# Exploring a nanobody interface with a Roadblock/LAMTOR2 protein

The target is a Roadblock/LAMTOR2 domain-containing protein from the melanogaster group.

Target sequence: MPRDSVQETFNRLTELPGVMGAILVDGSGTVLRSNVNESASQVYANRLVQLVTMSRDLVRDVEPSDDLAYVRLRTRKQELMVATESQHTIIVIQDVQSLDQTRRSTSASARNSTAYDRGSVS

Starting nanobody: QVQLQESGGGLVQAGGSLRLSCAVSGSSVSSLDFDWYRQAPGKQRELVASLYSTGSTNYADSVKGRFTITRDNAKNTVYLQMNSLKPEDTAVYYCHALKGSESYRGRGKRYWGQGTQVTVSS

Predicted starting complex, target first:
């Protein structure tokens, strides 16, 4: 990852429509930055960093030359995206109804080809 | 309400130094995360330095070793010490702050100063 991209990525994510919040966590599990409630941020960070670690281990156990890209959890109300970059973890919390509406609109527009990877700051 | 007011910009010769100030009202600096951004004419706004509420800092590679972000809780002010200035540092510098949401589903708030011009002559 380019240097300084994790903070720029955090800022961009907090501005996206449908994103209810984002949390930036360091390699020790400390919340560095969050636009989410402080208590909620600590709960998310503690549990999701553990989930990412387990998920990475699974991916590596099945295919050692692979690596975890991100974890996406869909609940009845939210979708959580959790990714690691360098020594940081970024957690994004999205509203389900906003996501479903966006995905339906994109499909209705008949977008068949994937655009360039815009998810990474490069 | 939180308000940010920058000061300390001006004209300086290359190799010189300036210290920018961001006076904060409406909240304690210790409860907020801070960034300094800069924007040169015709270019996108660039993240320069970050100060997390934990005290940790991060810098853009272009300024690392030359710029230092600090805060003074007694004066409720954030500083950007800029040393070894170069013509390419010429820009409007903006103070930016982030406060976490008080509600579980709300977004945190972002605050911007008005900016202060820094001009570095060769």

All structures and binding outcomes here are predictions drawn from a modeled interface, not measurements.

## G100R

What happens when the binder's G100, in CDR3, becomes an arginine?

Result: Predicted affinity is higher. Glycine only grazes target S34, N35 and V36, whereas arginine rests against S34 and forms a salt bridge with target E38. The added reach plausibly outweighs the loss of a salt bridge between binder D33 and target R33. This variant becomes the baseline, the design on which further changes are made and judged.

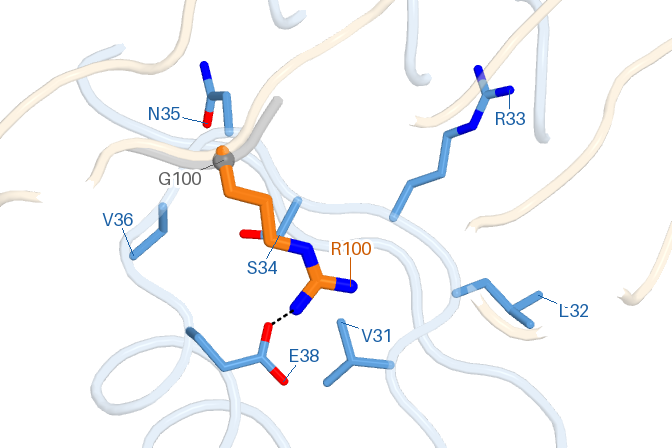
G100R near target S34 and E38, with the old side chain gray, the new one orange and target residues blue. Dashes in these pictures mark polar contacts in a single prediction; the discussion ignores those that don't recur across predictions.

## Y52N and S56I

How does CDR2 respond to a smaller residue at 52 and a more hydrophobic one at 56?

Result: The pair brings a large predicted loss. Binder Y52 hydrogen-bonds to target Q7 and lies against Q7, L32 and R33. N52 offers only a hydrogen bond to the L32 backbone, while I56 meets L32 more fully than serine does. Losing the Q7 and R33 contacts may be the cost, though the changes are not separated. Neither is kept.

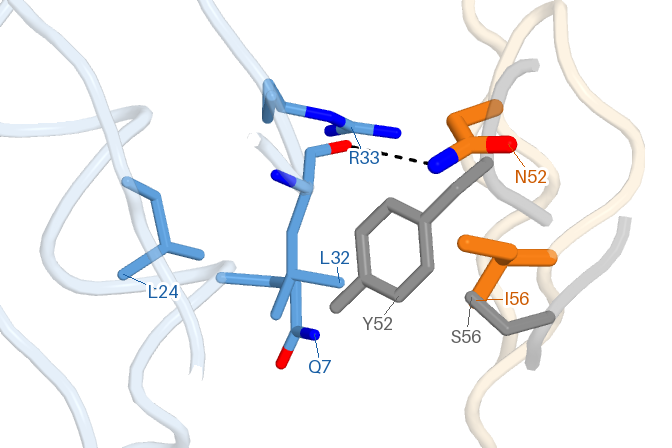
Y52N and S56I beside target Q7, L32 and R33.

## Y52E

What if the same tyrosine becomes a glutamate?

Result: This change is expected to enhance affinity. Binder E52 preserves the hydrogen bond to target Q7 and the contact with target R33, and adds a salt bridge to that arginine. An acid appears to suit this spot because it can accept a hydrogen bond while also answering a positive charge. Y52E joins G100R in the baseline.

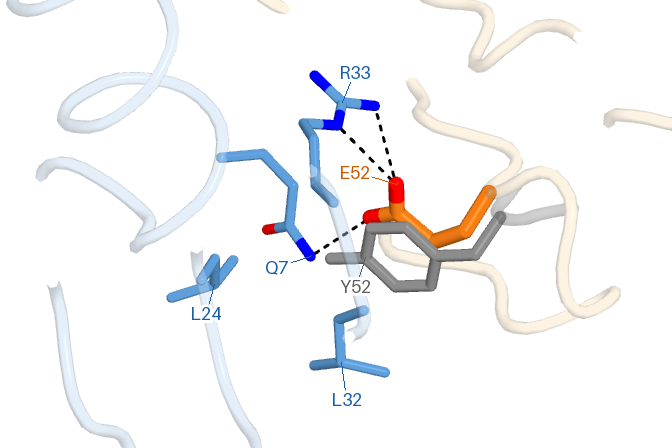
Y52E with target Q7, L24, L32 and R33.

## N58D and L98V

What comes of placing an acid at 58 in CDR2 while shortening L98 in CDR3?

Result: The variant is a far poorer predicted binder. In the baseline, binder N58 hydrogen-bonds to target Q7, and L98 nestles against target F10 and R33. The variant cannot be placed reliably on the target, so there are no new contacts to show which change matters. The baseline stands.

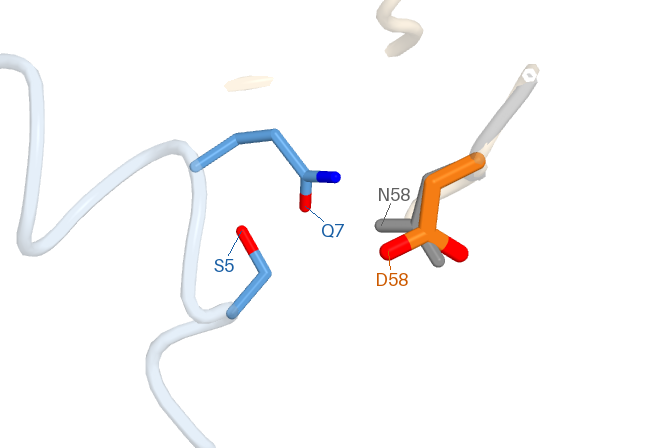
N58D overlaid on the earlier design's pose, near target S5 and Q7.

## R110Q

Suppose the binder's R110, in CDR3, becomes a neutral glutamine. What follows?

Result: Predicted affinity is much lower. Glutamine retains the hydrogen bonds to target T14 and the N11 backbone, but gives up the packing and salt bridge with target E15. Elsewhere, binder S50 loses contact with target Q7, and binder R107 with the T14 backbone. Positive charge opposite E15 seems important, and R110 stays.

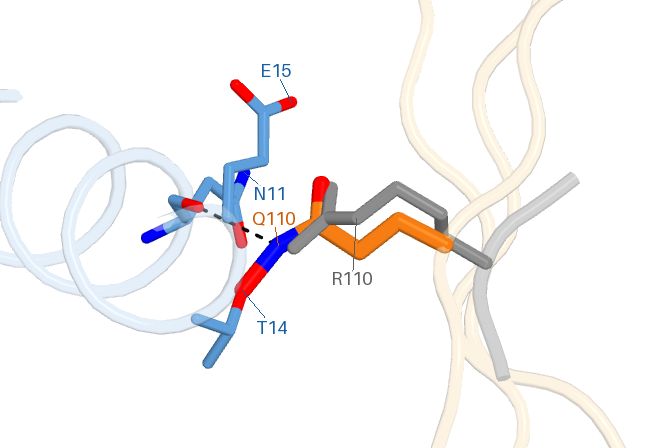
R110Q facing target N11, T14 and E15.

## N58D and R110Q

How does that glutamine fare in combination with N58D?

Result: The pair is expected to hurt, though less than R110Q alone. Binder D58 hardly reaches target Q7 and lacks asparagine's hydrogen bond. Q110 now touches and hydrogen-bonds to target E15, which may partly compensate for the missing salt bridge. The baseline is unchanged.

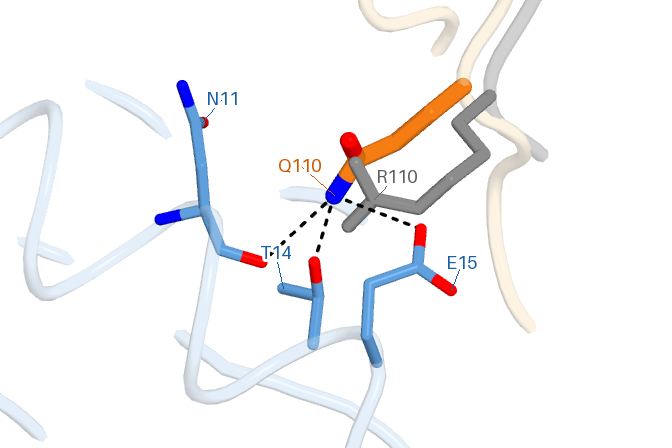
R110Q in the paired variant, with target N11, T14 and E15.

## D35L

What does a hydrophobic leucine do in place of the binder's D35, in CDR1?

Result: It gives a large predicted loss. Aspartate hydrogen-bonds to target N11 and forms a salt bridge with target R33, and a leucine side chain can do neither. No trustworthy bound arrangement emerges, perhaps because those polar groups lose their partner. D35 remains.

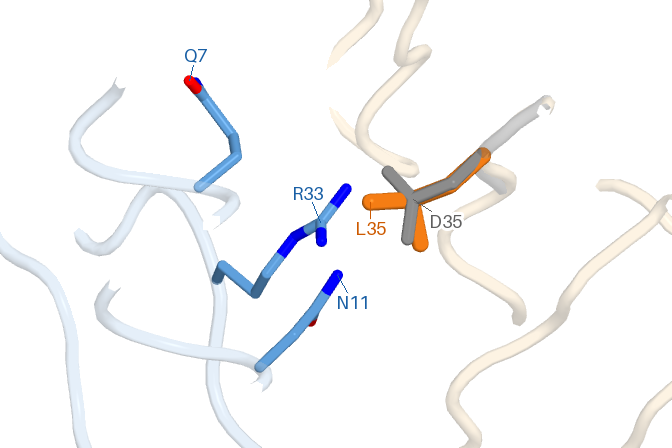
D35L superimposed on the earlier pose, with target Q7, N11 and R33.

## Y104F

What is the effect of removing the hydroxyl from the binder's Y104, in CDR3?

Result: Predicted affinity is lower. Tyrosine lies against target S39 and A40, both in a helix, while phenylalanine keeps only A40. The hydroxyl may help seat the ring on this partly polar surface, and the baseline keeps tyrosine.

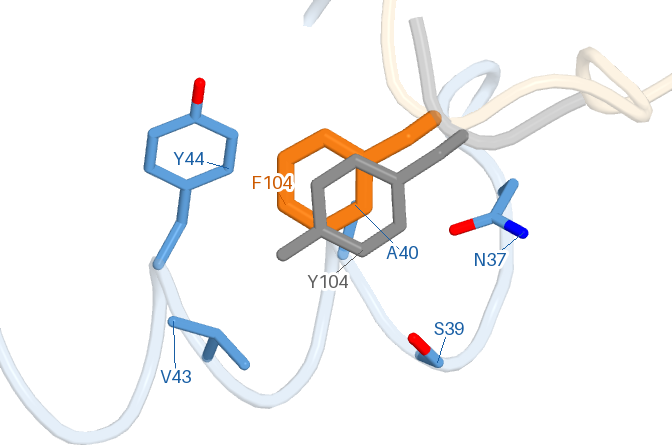
Y104F alongside target S39, A40 and V43.

## D35E

What if position 35 keeps its negative charge but grows by one carbon?

Result: The change is expected to reduce affinity sharply. Glutamate could in principle engage target N11 and R33 as binder D35 does, yet the variant finds no dependable placement and is dropped. Together with D35L, this suggests that the site needs aspartate's short reach as well as its charge.

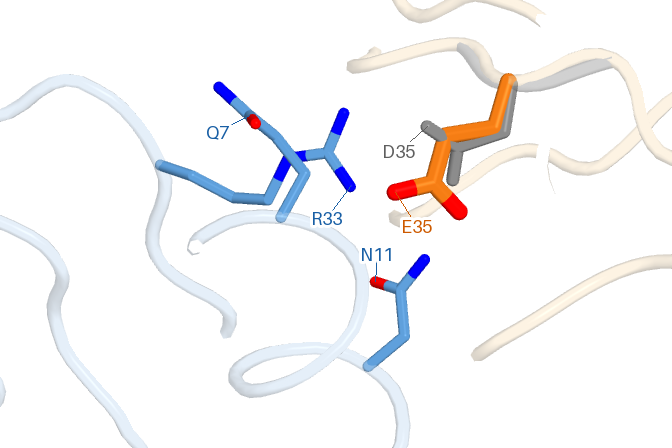
D35E laid over the earlier pose, near target Q7, N11 and R33.

## R107N

How does a short, neutral asparagine compare with the binder's R107, in CDR3?

Result: It makes a poorer predicted binder. Arginine hydrogen-bonds to the target backbone at T14 and V19 and leans on M20. Asparagine replaces all of this with a main-chain hydrogen bond to M20. It probably covers too little of the surface, despite new contacts elsewhere, and is not kept.

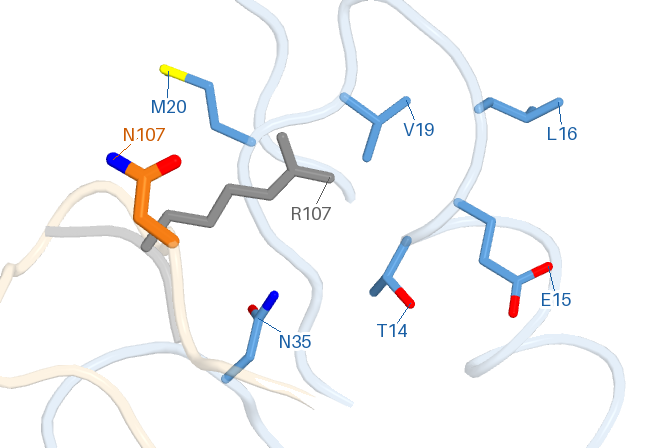
R107N among target T14, V19 and M20.

## R100Q

What happens if the binder's R100 gives way to glutamine?

Result: Predicted affinity is about the same. In this baseline, arginine touches target S34 but no longer shows its salt bridge to E38. Glutamine hydrogen-bonds to the backbone of target V36 and lies along V36, N37 and E38. A long polar side chain may therefore be enough here, charged or not. The baseline retains R100.

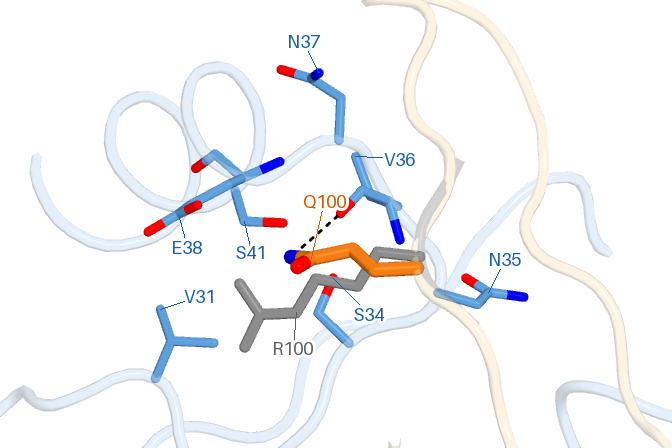
R100Q next to target S34, V36, N37 and E38.

## G106L

What follows from giving the binder's G106, in CDR3, a leucine side chain?

Result: This is expected to hurt badly. Glycine just brushes target M20 and N35, and leucine finds no lasting contact. Binder E102 also loses its backbone hydrogen bond to target N37, and binder S50 its contact with target Q7. Glycine may permit a loop shape that leucine disfavors, and it stays.

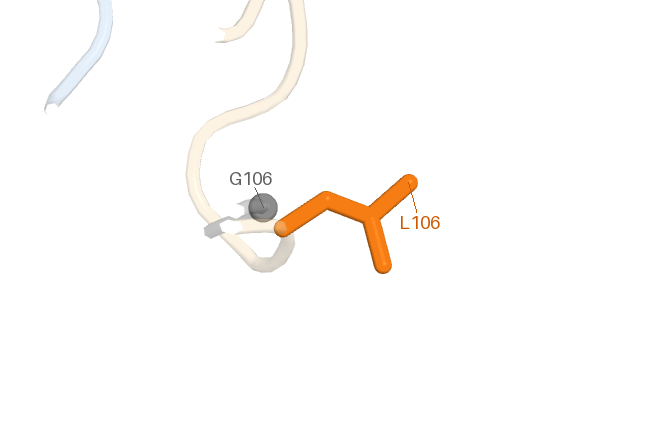
G106L, with no target residue near enough to draw.

## R100V

How does a short, branched valine do at binder position 100?

Result: Predicted affinity is far lower. Arginine sits against target S34, but the valine variant yields no reliable complex to compare. Since glycine, arginine and glutamine all allow one, branching close to the backbone may distort the loop. The change is discarded.

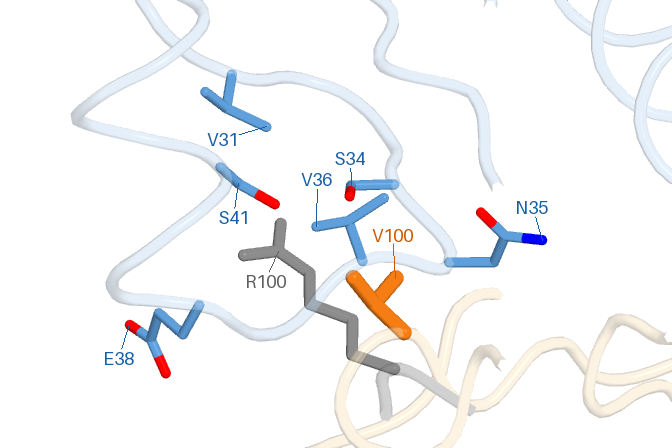
R100V set on the earlier pose, beside target S34, V36 and E38.

## L98V and R107F

What if CDR3 takes valine at 98 and phenylalanine at 107?

Result: The combination produces a large predicted loss. It alters both the leucine that meets target F10 and R33 and the arginine that reaches target T14, V19 and M20. The variant's position on the target is too uncertain for contacts to explain the result. The baseline holds.

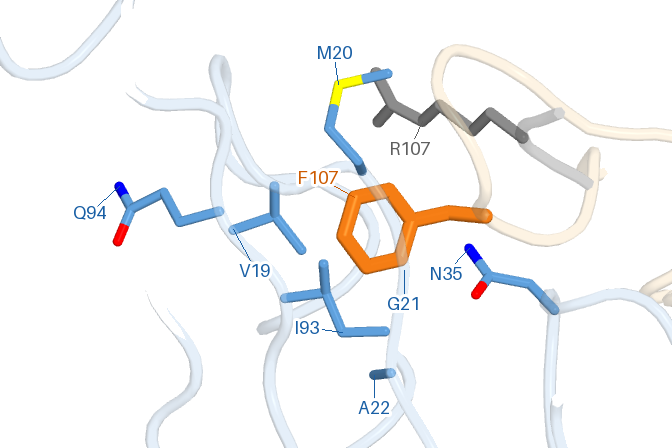
R107F overlaid on the earlier pose, near target M20, G21 and I93.

## D33A and R107F

And what if R107F is paired with alanine at 33, in CDR1?

Result: This variant is a better predicted binder. Binder F107 exchanges arginine's hydrogen bonds for contact with target M20, G21, V36 and I93, a largely nonpolar patch suited to an aromatic ring. Binder A33 touches target R33 just as D33 does, and binder L98 gains contact with target S34 and N35.

The ring's fit is a plausible explanation, but neither change is tested alone. The result also casts suspicion on L98V in the preceding pair. Both D33A and R107F enter the baseline.

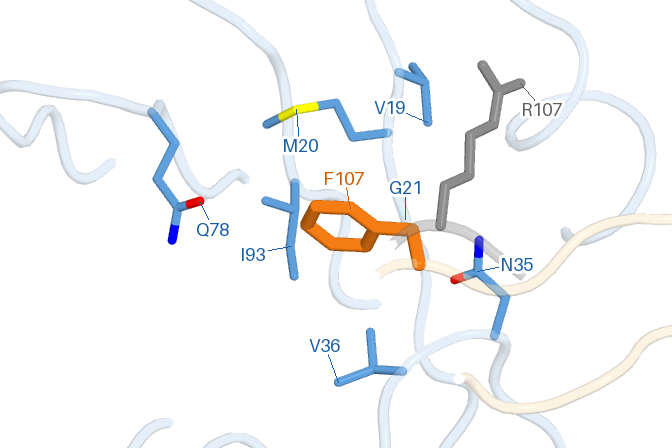
R107F with target M20, G21, V36 and I93.

## N58D and L98V on the updated baseline

How do these two changes behave now that A33 and F107 are present?

Result: Again, predicted affinity is much lower. Binder N58 touches target Q7, and L98 now spans target F10, R33, S34 and N35. The variant has no credible bound position and is set aside. Every variant containing L98V behaves this way, whereas N58D with R110Q still forms a modeled complex, so valine is the likelier cause.

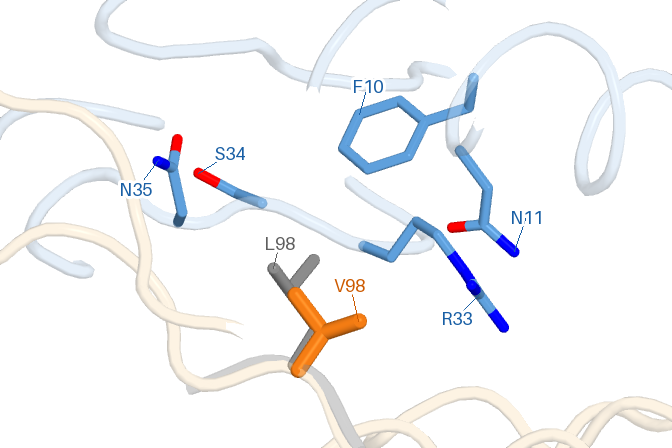
L98V placed on the earlier pose, among target F10, R33, S34 and N35.

## R100A and S101L

What happens when these neighboring CDR3 residues both become nonpolar?

Result: The pair is expected to reduce affinity greatly. Binder R100 now contacts target S34, V36 and E38 and hydrogen-bonds to S41, while binder S101 pairs its backbone with that of target N35. Alanine lacks arginine's reach, and leucine might disturb the pairing, but without a reliable complex both ideas remain guesses. Neither change is adopted.

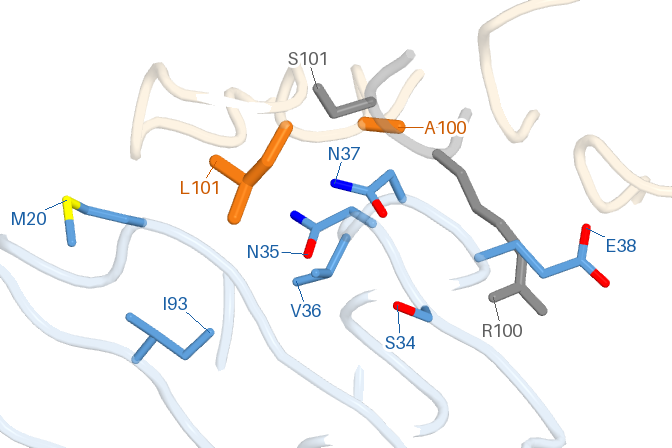
R100A and S101L near target S34, N35, V36 and E38.

## E52Y

What does restoring the original tyrosine at binder position 52 do?

Result: It causes a large predicted loss. E52 hydrogen-bonds to target Q7, rests on L32 and R33, and forms a salt bridge with R33. With tyrosine, no convincing placement is found. Earlier designs accommodate Y52, so context matters: with binder D33 now alanine, the acid at 52 may be more important for balancing target R33. E52 stays.

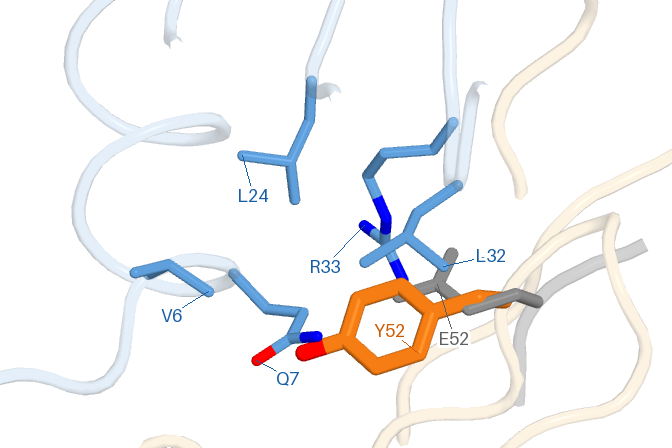
E52Y superimposed on the earlier pose, with target Q7, L32 and R33.

## What this target wants from a binder

The best design carries D33A, Y52E, G100R and R107F. It is a far better predicted binder than the starting nanobody, and its interface is modeled with confidence.

Final sequence: QVQLQESGGGLVQAGGSLRLSCAVSGSSVSSLAFDWYRQAPGKQRELVASLESTGSTNYADSVKGRFTITRDNAKNTVYLQMNSLKPEDTAVYYCHALKRSESYRGFGKRYWGQGTQVTVSS

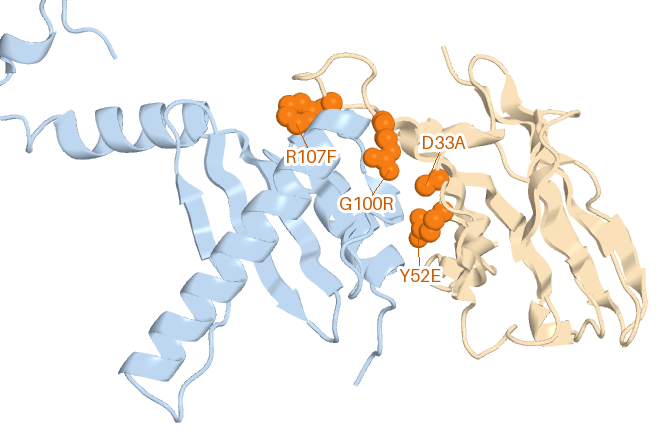
The final complex, with the target pale blue, the binder pale orange and the side chains that differ from the start as orange spheres.

The predictions favor well-placed charges: a short aspartate at binder position 35 and a glutamate at 52 around target R33, and an arginine at 110 opposite target E15. They also favor leucine at 98 against target F10 and R33, and tyrosine at 104 against target S39 and A40. Phenylalanine at 107, covering the target's M20, V36 and I93, is favored together with alanine at 33.

Binder position 100 appears to want a long polar side chain, either arginine or glutamine. Glycine at 106 probably helps shape CDR3, whose backbone hydrogen-bonds to target N35 and N37.

The predictions argue against lengthening D35 or making it hydrophobic, removing the charge at 52 or 110, shortening 107 to asparagine, adding bulk at 106, or placing valine at 100. L98V, N58D, Y52N with S56I, and R100A with S101L also look unpromising, although that evidence comes only from paired changes.